# Shaping a nanobody against a Rhizobiaceae toxin

A phenylalanine sits on one helix of the target, a toxin from Rhizobiaceae, its oily ring flanked in sequence by acidic residues. This mix of nonpolar and charged chemistry is the setting for a series of changes to a nanobody binder.

Target sequence: MKFYRLSPLAEADIEQIWRYTFENWSSAQADRYIDDLFDAFELLADNPSMAQRGHGVTAGYRRYRVGHHLIFYKPAAGKGVEIIRILHEKSDMLRHLRFD

Starting nanobody: EVQLVESGGGLVQAGGSLRLSCAASGFTFSKATLDWYRQAPGKQRVVVASIYFVRITRYSNSVKGRFTISRDNAKNTVYLQMNSLKPEDTAVYYCAAYGFDDSGTYYEYWGQGTQVTVSS

The predicted pose of the binder on its target:
């Protein structure tokens, strides 16, 4: 059984990352990078507490790095994790977030 | 009404091939992630192949290079081509679909399964 699920925003983030990588490098590199993201989702599902905790407006969220992107997730009810967003490390959205 | 209906299972000799199909209705197929799971006698159900809405495929180590998942969005059908079958591949194979509907509500749907038996 898979113990992670992707939010609609995370699905859109993955599609944009794949397209960007495909357009700027190759399909092989895009596939490899996305495969690394999915490996991380499985790792986080097995170890939900391993990454940095959010505080304030990000309380209840955790952050994990893969390459040039940060995976934002939270523990799912019961077992596993919910993947909320996958943002580039230089995204303006990260300016005011606090993590440990 | 949501339906996932598996077909194509059966008895095959080791080294042989089978192609499983899963016909879907009642949800937006093109936005779903589709999985094949299997459950061997006395074992837990495990995922063997996945095809995501971005058409990326992933496989368990036990089937890499032998199994190929594909989808046909025009027919609302996901396939599992199983080559070089081994007795260890004997299991009930399940099709599963998951994603989010137009309201943002998570769904997870399952088929009833199809038996694959690989004889030596």
């Amino acid at each position: 059984m898979k113990f992670y699920r992707l939010s609609p925003l995370a699905e859109a983030d993955i599609e944009q990352i794949w397209r960007y990588t495909f357009e700027n490098w190759s399909s092989a590199q895009a596939d490899r990078y996305i495969d690394d993201l999915f490996d991380a989702f499985e790792l986080l599902a097995d170890n939900p507490s391993m990454a940095q905790r959010g505080h304030g407006v990000t309380a209840g969220y955790r952050r994990y790095r893969v390459g040039h992107h940060l995976i934002f997730y939270k523990p799912a009810a019961g077992k596993g994790v919910e993947i909320i967003r996958i943002l580039h490390e230089k995204s303006d959205m990260l300016r005011h977030l606090r993590f440990d | 009404e949501v339906q996932l209906v598996e077909s194509g299972g059966g008895l095959v000799q080791a080294g042989g091939s089978l192609r499983l199909s899963c016909a879907a209705s009642g949800f937006t197929f093109s936005k779903a992630t589709l999985d094949w799971y299997r459950q061997a006698p006395g074992k837990q159900r495990v995922v063997v192949a996945s095809i995501y809405f971005v058409r990326i495929t992933r496989y368990s180590n036990s089937v890499k290079g032998r199994f190929t998942i594909s989808r046909d969005n025009a027919k609302n059908t996901v396939y599992l081509q199983m080559n070089s079958l081994k007795p260890e591949d004997t299991a009930v194979y399940y099709c599963a679909a998951y994603g989010f509907d137009d309201s943002g509500t998570y769904y997870e749907y399952w088929g009833q399964g199809t038996q694959v038996t690989v004889s030596s």

Every structure and every effect on binding described here is computed rather than measured. Residues are numbered sequentially along each chain, not by an antibody scheme. Each candidate is made from the running best, initially the starting nanobody, by changing residues in its binding loops, CDR1, CDR2 and CDR3.

## Candidate 1: S50W, R58K, F100M

Versus the running best, the S50W, R58K, F100M variant is probably the weaker binder. It adds bulk and exchanges one positive side chain for another in CDR2, while a flexible chain replaces a CDR3 ring. Neither design can be placed reliably on the target, so contacts cannot explain the result. The changes are dropped.

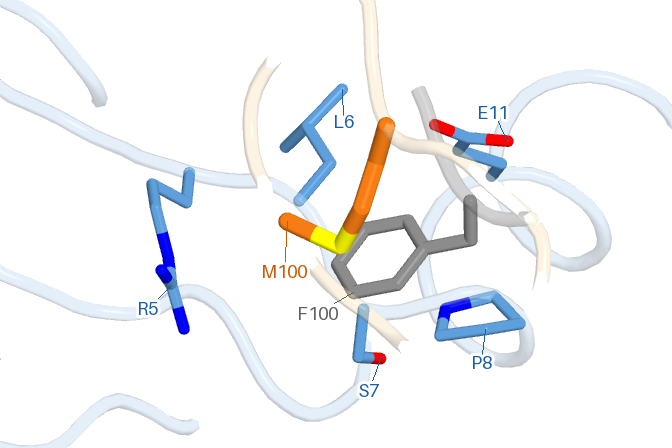
F100M near target Arg5, Leu6, Ser7, Pro8 and Glu11, with the old side chain gray, the new one orange and target residues blue. Here and below, any dashes link polar atoms that lie close in one sampled model; the text goes by what most predictions agree on, which may be fewer bonds.

## Candidate 2: D35S, F100L

With D35S and F100L, the nanobody is predicted to associate less readily than the running best. CDR1 loses a negative charge and CDR3 an aromatic ring. The binding geometry remains uncertain, leaving the cause open, and the starting design stays.

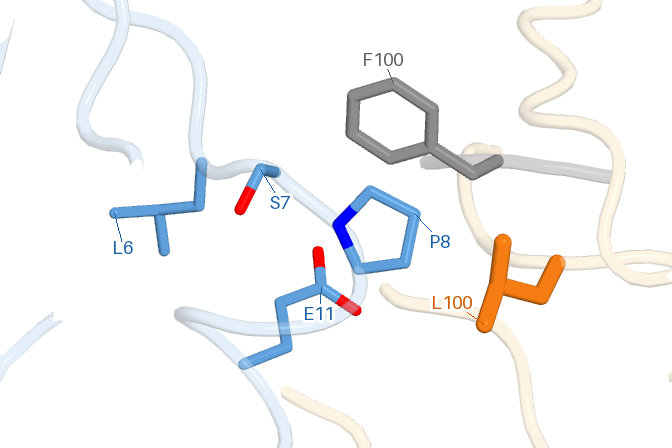
F100L beside target Leu6, Ser7, Pro8 and Glu11.

## Candidate 3: S50D, Y98W

Following S50D and Y98W, the modelled complex shows impaired binding. An acid in CDR2 and a larger ring in CDR3 still give no dependable arrangement to interpret. Neither is kept.

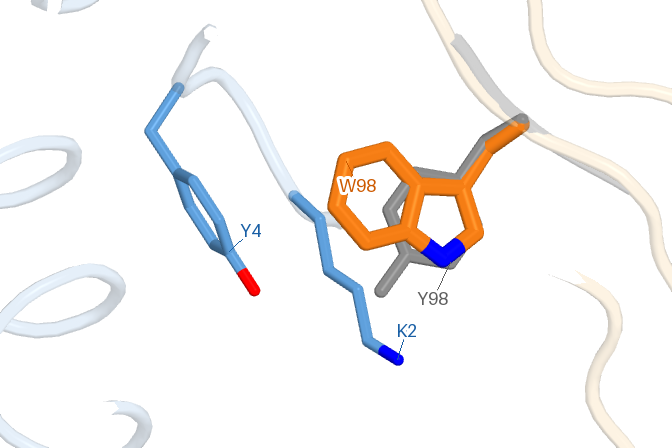
Y98W near target Lys2 and Tyr4, with the old binder overlaid on the new pose.

## Candidate 4: S50W, V54T

For S50W and V54T, the prediction is weakened binding relative to the running best. In CDR2, a small serine becomes bulky and a valine becomes polar at similar size. With no trustworthy placement, neither change can be singled out, and both are discarded.

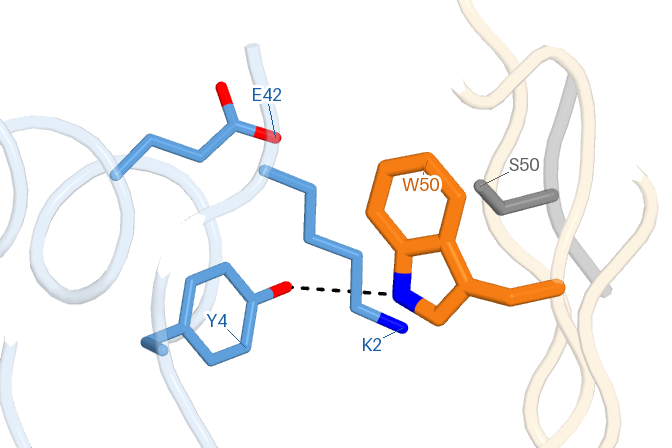
S50W with target Lys2, Tyr4 and Glu42.

## Candidate 5: F53G

Versus the running best, the F53G variant is probably the stronger binder. The nanobody now takes a credible position on the target, although its new Gly53 in CDR2 makes no consistent contact. A change can help without adding an interaction of its own: the ring may have been in the way, or glycine may allow a better loop shape. F53G is carried forward.

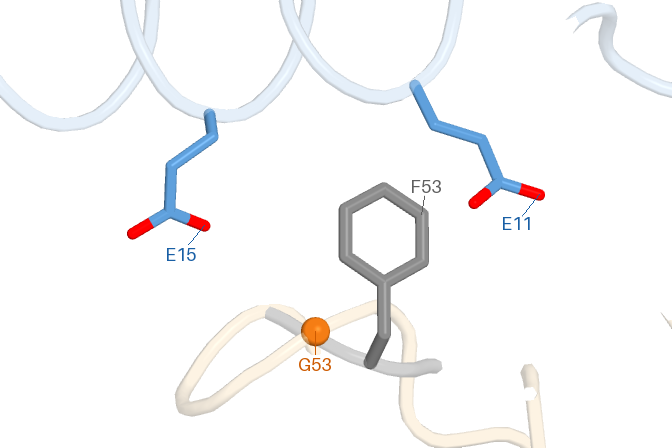
F53G near target Glu11 and Glu15.

## Candidate 6: Y98R

The Y98R variant is expected to associate far less readily than the running best. Binder Tyr98 in CDR3 hydrogen-bonds to target Lys2, whereas with arginine the complex is no longer well defined. A positive charge placed near that lysine plausibly causes repulsion. The change is rejected.

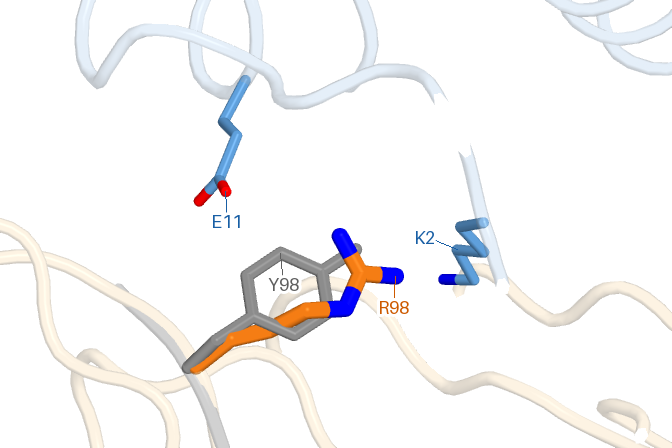
Y98R near target Lys2 and Glu11, with the variant overlaid on the earlier design's pose.

## Candidate 7: Y52R, R55N

Following Y52R and R55N, the computed complex shows impaired binding. In the running best, CDR2's Tyr52 hydrogen-bonds to target Lys2 and rests against target Leu6 and Phe38, a setting suited to a ring with a polar tip. Binder Arg55 forms a salt bridge with target Glu15 and leans on target Trp18. The variant has no reliable placement, and either change could be responsible. Both are dropped.

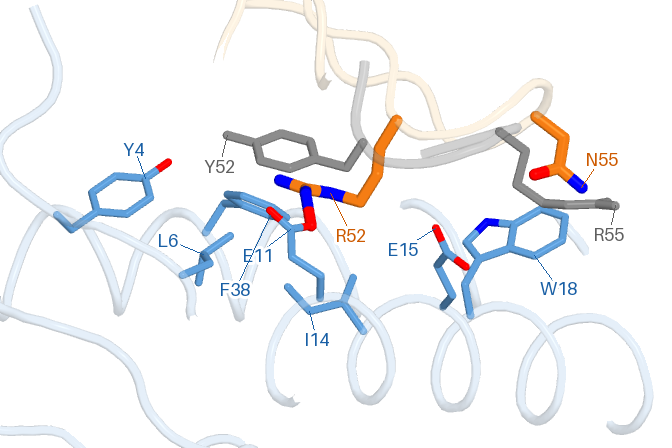
Y52R and R55N among target Leu6, Glu11, Glu15, Trp18 and Phe38.

## Candidate 8: V54R, F100W

For V54R and F100W, the prediction is improved binding relative to the running best. In CDR3, Trp100 keeps phenylalanine's contact with target Ser7 and Pro8 and adds a hydrogen bond to the backbone of target Leu6, which a phenyl ring cannot donate.

In CDR2, Val54 only grazes target Glu15, and its arginine replacement lies near target Arg19, a potentially repulsive pairing. Elsewhere, binder Arg58 gains a salt bridge with target Glu42. Tryptophan looks the likelier contributor, but its effect is not isolated. Both changes are kept.

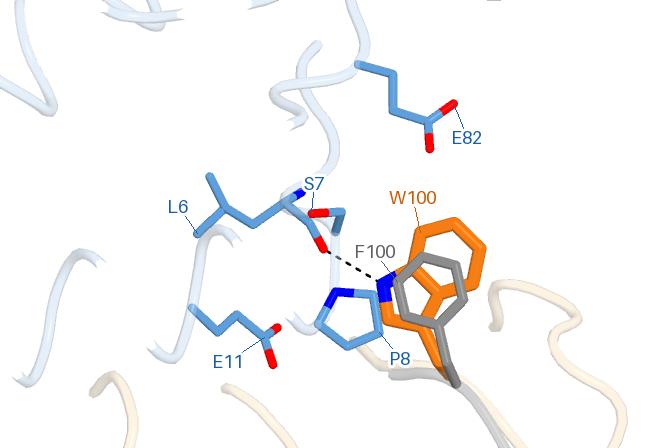
F100W with target Leu6, Ser7, Pro8, Glu11 and Glu82.

## Candidate 9: I56V, Y106N

Versus the running best, the I56V, Y106N variant is probably the weaker binder. CDR2's Ile56 lies against target Ile14 and Trp18, while valine meets target Ile14, Glu15 and Phe38. CDR3's Tyr106 rests on target Arg5, but asparagine only brushes that residue and target Glu82. The smaller side chains may bury too little surface, despite new hydrogen bonds elsewhere. The running best stands.

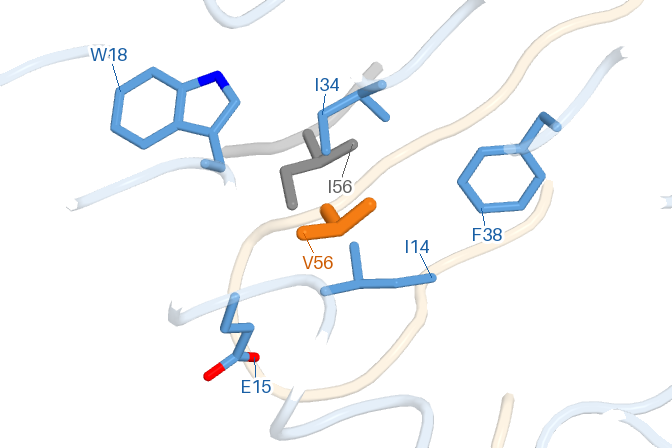
I56V among target Ile14, Glu15, Trp18, Ile34 and Phe38.

## Candidate 10: R55G, W100Y

With R55G and W100Y, the nanobody is predicted to associate more readily than the running best. Glycine at binder position 55 gives up contact with target Trp18 but removes a positive charge near target Arg19. Binder Arg54 also leaves that arginine's vicinity.

Binder Tyr100 trades the backbone bond at target Leu6 for hydrogen bonds to target Arg5 and Glu82, still touching target Pro8. The nanobody framework gains contacts with target Met1 and Lys2. Reduced repulsion and new polar partners may both help, and both changes go forward.

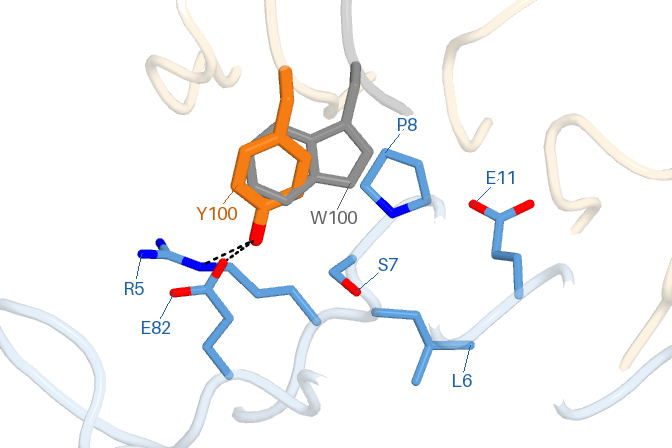
W100Y beside target Arg5, Leu6, Pro8 and Glu82.

## Candidate 11: G53K

Following G53K, the modelled complex shows severely impaired binding. Binder Gly53 by now hydrogen-bonds through its backbone to target Glu11. Lysine forms a salt bridge with that glutamate instead, but binder Tyr52 loses its packing there and binder Arg54 its backbone bond. An attractive charge pair apparently cannot replace the close approach that glycine allows. Glycine stays.

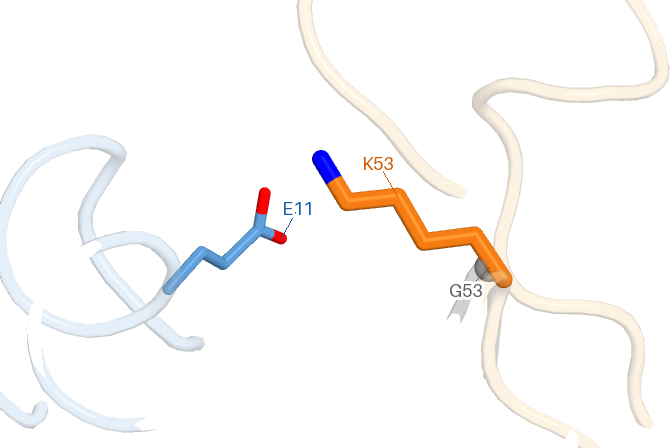
G53K and target Glu11, with the old binder overlaid on the new pose.

## Candidate 12: D35L, R58Y, Y98T

For D35L, R58Y and Y98T, the prediction is greatly weakened binding. In the running best, CDR1's Asp35 forms a salt bridge with target Lys2. CDR2's Arg58 pairs with the target's own Asp35 and lies against target Phe38. Binder Tyr98 contacts target Arg5 and hydrogen-bonds to the backbone of target Leu6.

The variant cannot be positioned with confidence. Loss of the complementary charges is a reasonable explanation, though the changes are not separated. All are discarded.

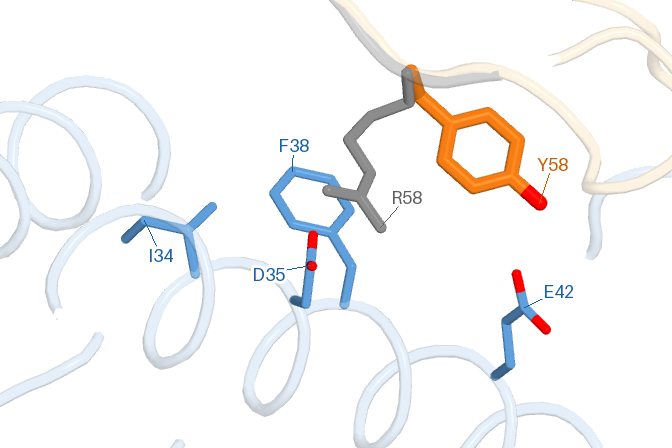
R58Y near target Ile34, Asp35, Phe38 and Glu42, with the variant overlaid on the earlier design's pose.

## Candidate 13: Y52I, E108Q

Versus the running best, the Y52I, E108Q variant is probably the weaker binder. Isoleucine at binder position 52 still meets target Glu11 and Phe38 but misses target Leu6, suggesting that the ring's reach matters. In CDR3, Gln108 skims target Met1, where glutamate had no lasting contact. Framework contacts with target Met1 and Lys2 are also lost. Neither change is retained.

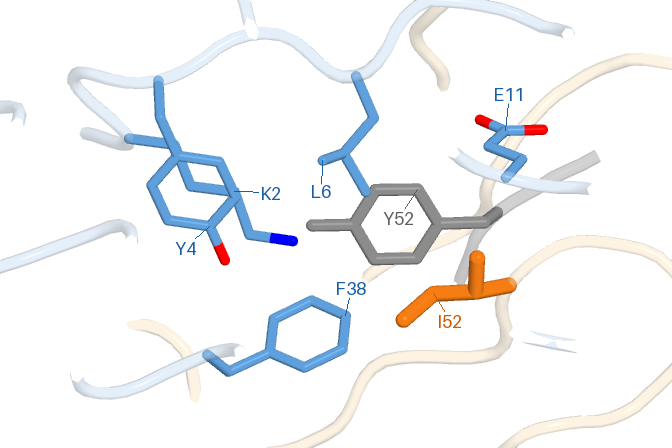
Y52I among target Lys2, Tyr4, Leu6, Glu11 and Phe38.

## Candidate 14: A32F, R54V, I56Y

With A32F, R54V and I56Y, the nanobody is expected to associate far less readily. Binder Arg54 lies along target Glu11 and Ala12, bonds through its backbone to that glutamate and forms a salt bridge with target Glu15. Valine offers only packing against the latter.

Binder Tyr56 reaches target Ile34, Asp35 and Phe38 but abandons isoleucine's contact with target Ile14. Position 32 in CDR1 has no stable contact either way. Binder Gly53 also loses its bond to target Glu11, so CDR2 appears displaced. The running best is unchanged.

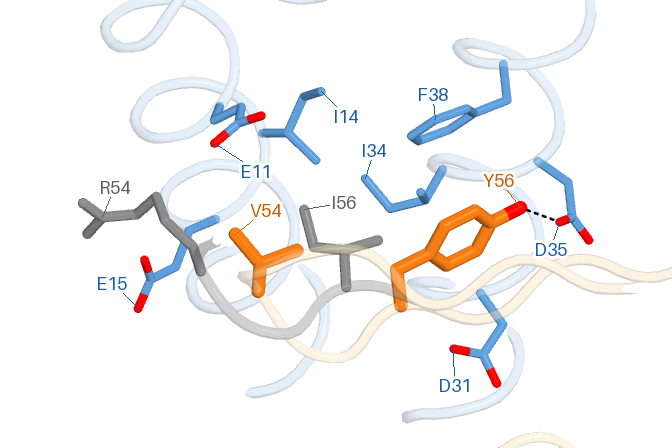
I56Y and R54V with target Glu11, Ile14, Glu15, Ile34, Asp35 and Phe38.

## Candidate 15: L34M, Y98G, Y106W

Following L34M, Y98G and Y106W, the computed complex shows improved binding. Binder Trp106 rests on target Arg5 as tyrosine did, perhaps offering the arginine a broader aromatic face. Position 34 in CDR1 makes no persistent contact before or after.

Binder Gly98 surrenders tyrosine's contacts with target Arg5 and Leu6. Binder Tyr100 loses its hold on target Arg5 and Pro8, while binder Tyr52 regains a hydrogen bond to target Lys2. These contacts do not fully explain the gain, and no single change earns the credit. All three are carried forward.

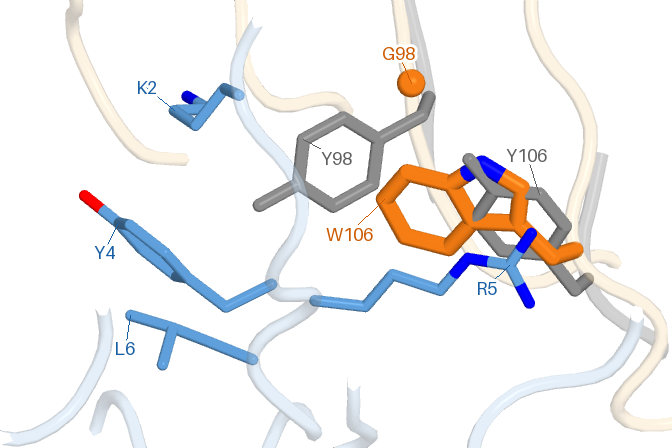
Y98G and Y106W beside target Lys2, Tyr4, Arg5 and Leu6.

## Candidate 16: R54F, W106M

For R54F and W106M, the prediction is sharply weakened binding relative to the running best. Binder Phe54 touches target Glu11 and Ile14 but cannot form arginine's salt bridge with target Glu15, and CDR2's backbone bonds to target Glu11 disappear. Binder Met106 still meets target Arg5, though without an aromatic face. Either loss could matter, and both changes are dropped.

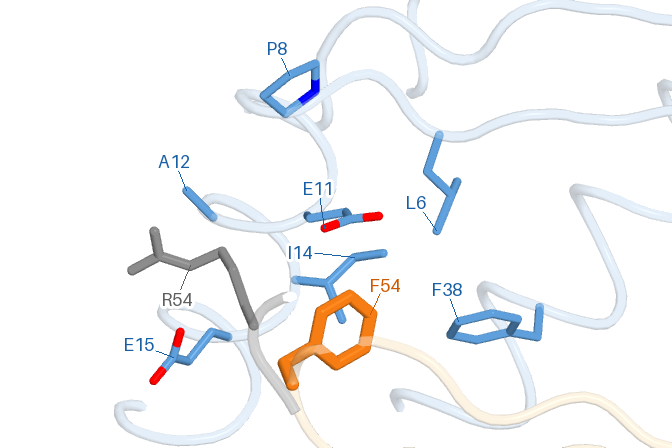
R54F near target Glu11, Ala12, Ile14 and Glu15.

## Candidate 17: I56N

Versus the running best, the I56N variant is probably a much weaker binder. Binder Ile56 nestles against target Ile14 and Phe38, and with asparagine no dependable complex emerges. The two side chains are similar in size, which points to the cost of putting a polar amide on a nonpolar patch. Isoleucine stays.

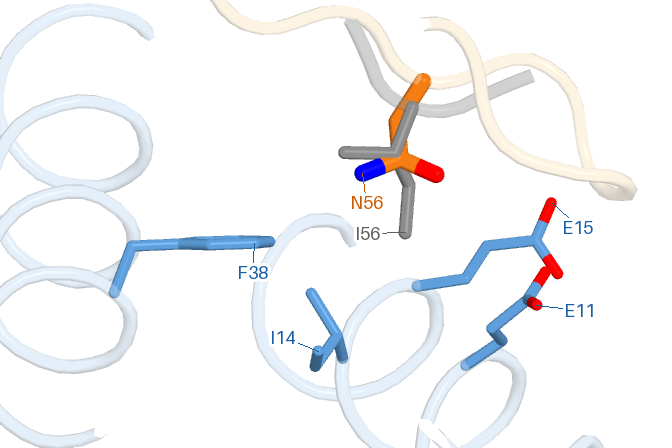
I56N near target Glu11, Ile14, Glu15 and Phe38, with the variant overlaid on the earlier design's pose.

## Candidate 18: G53R, I56Y

With G53R and I56Y, the nanobody is predicted to associate far less readily than the running best. Binder Arg53 presses against target Glu11 without glycine's backbone bond, and binder Tyr52 and Arg54 lose their packing there. Binder Tyr56 hydrogen-bonds to target Asp35 but again leaves target Ile14. Added bulk seems to shift CDR2, and new salt bridges from binder Arg58 to target Asp39 and Glu42 do not compensate. Neither change is kept.

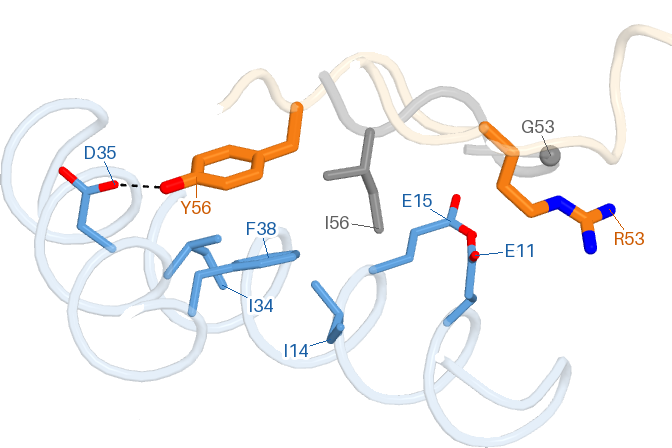
I56Y and G53R with target Glu11, Ile14, Ile34, Asp35 and Phe38.

## What this target wants from a binder

The overall best is candidate 15, which is predicted to bind far better than the start and has a confidently modelled interface. It carries L34M, F53G, V54R, R55G, Y98G, F100Y and Y106W.

Final sequence: EVQLVESGGGLVQAGGSLRLSCAASGFTFSKATMDWYRQAPGKQRVVVASIYGRGITRYSNSVKGRFTISRDNAKNTVYLQMNSLKPEDTAVYYCAAGGYDDSGTWYEYWGQGTQVTVSS

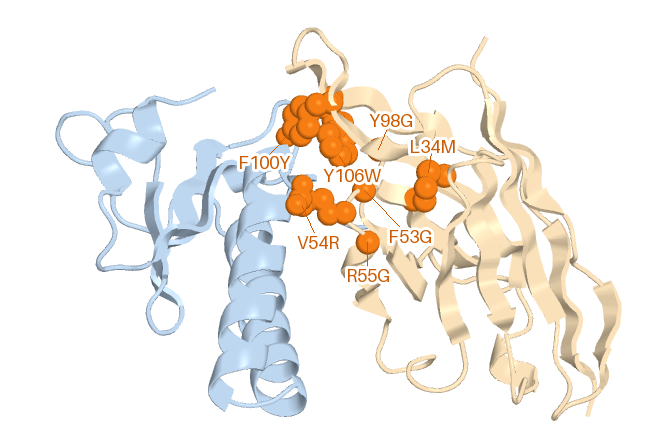
The whole final complex, with the target pale blue, the binder pale orange and side chains that differ from the start as orange spheres.

The predictions favor a CDR2 that fits closely against the target's helices. Glycine at binder position 53 lets the backbone reach target Glu11, and binder Arg54 pairs with target Glu15. Binder Tyr52 and Ile56 cover the nonpolar patch of target Leu6, Ile14 and Phe38, with binder Arg58 meeting target Asp35 alongside.

At the target's N-terminus, the favored design surrounds Lys2 with acidic and polar partners, binder Asp35, Ser50 and Tyr52, while framework Tyr37 and Trp110 rest on target Met1. In CDR3, it presents Tyr100 to hydrogen-bond with target Glu82 and aromatic Trp106 to cover target Arg5. These CDR3 choices, like the glycines at binder positions 55 and 98, are supported only in combination with other changes.

The predictions most clearly disfavor a large side chain at binder position 53, a polar one at 56 and arginine at 98. Extra salt bridges appear in several candidates predicted to bind much more weakly, so the models favor preserving the close backbone fit and nonpolar packing over adding charge pairs.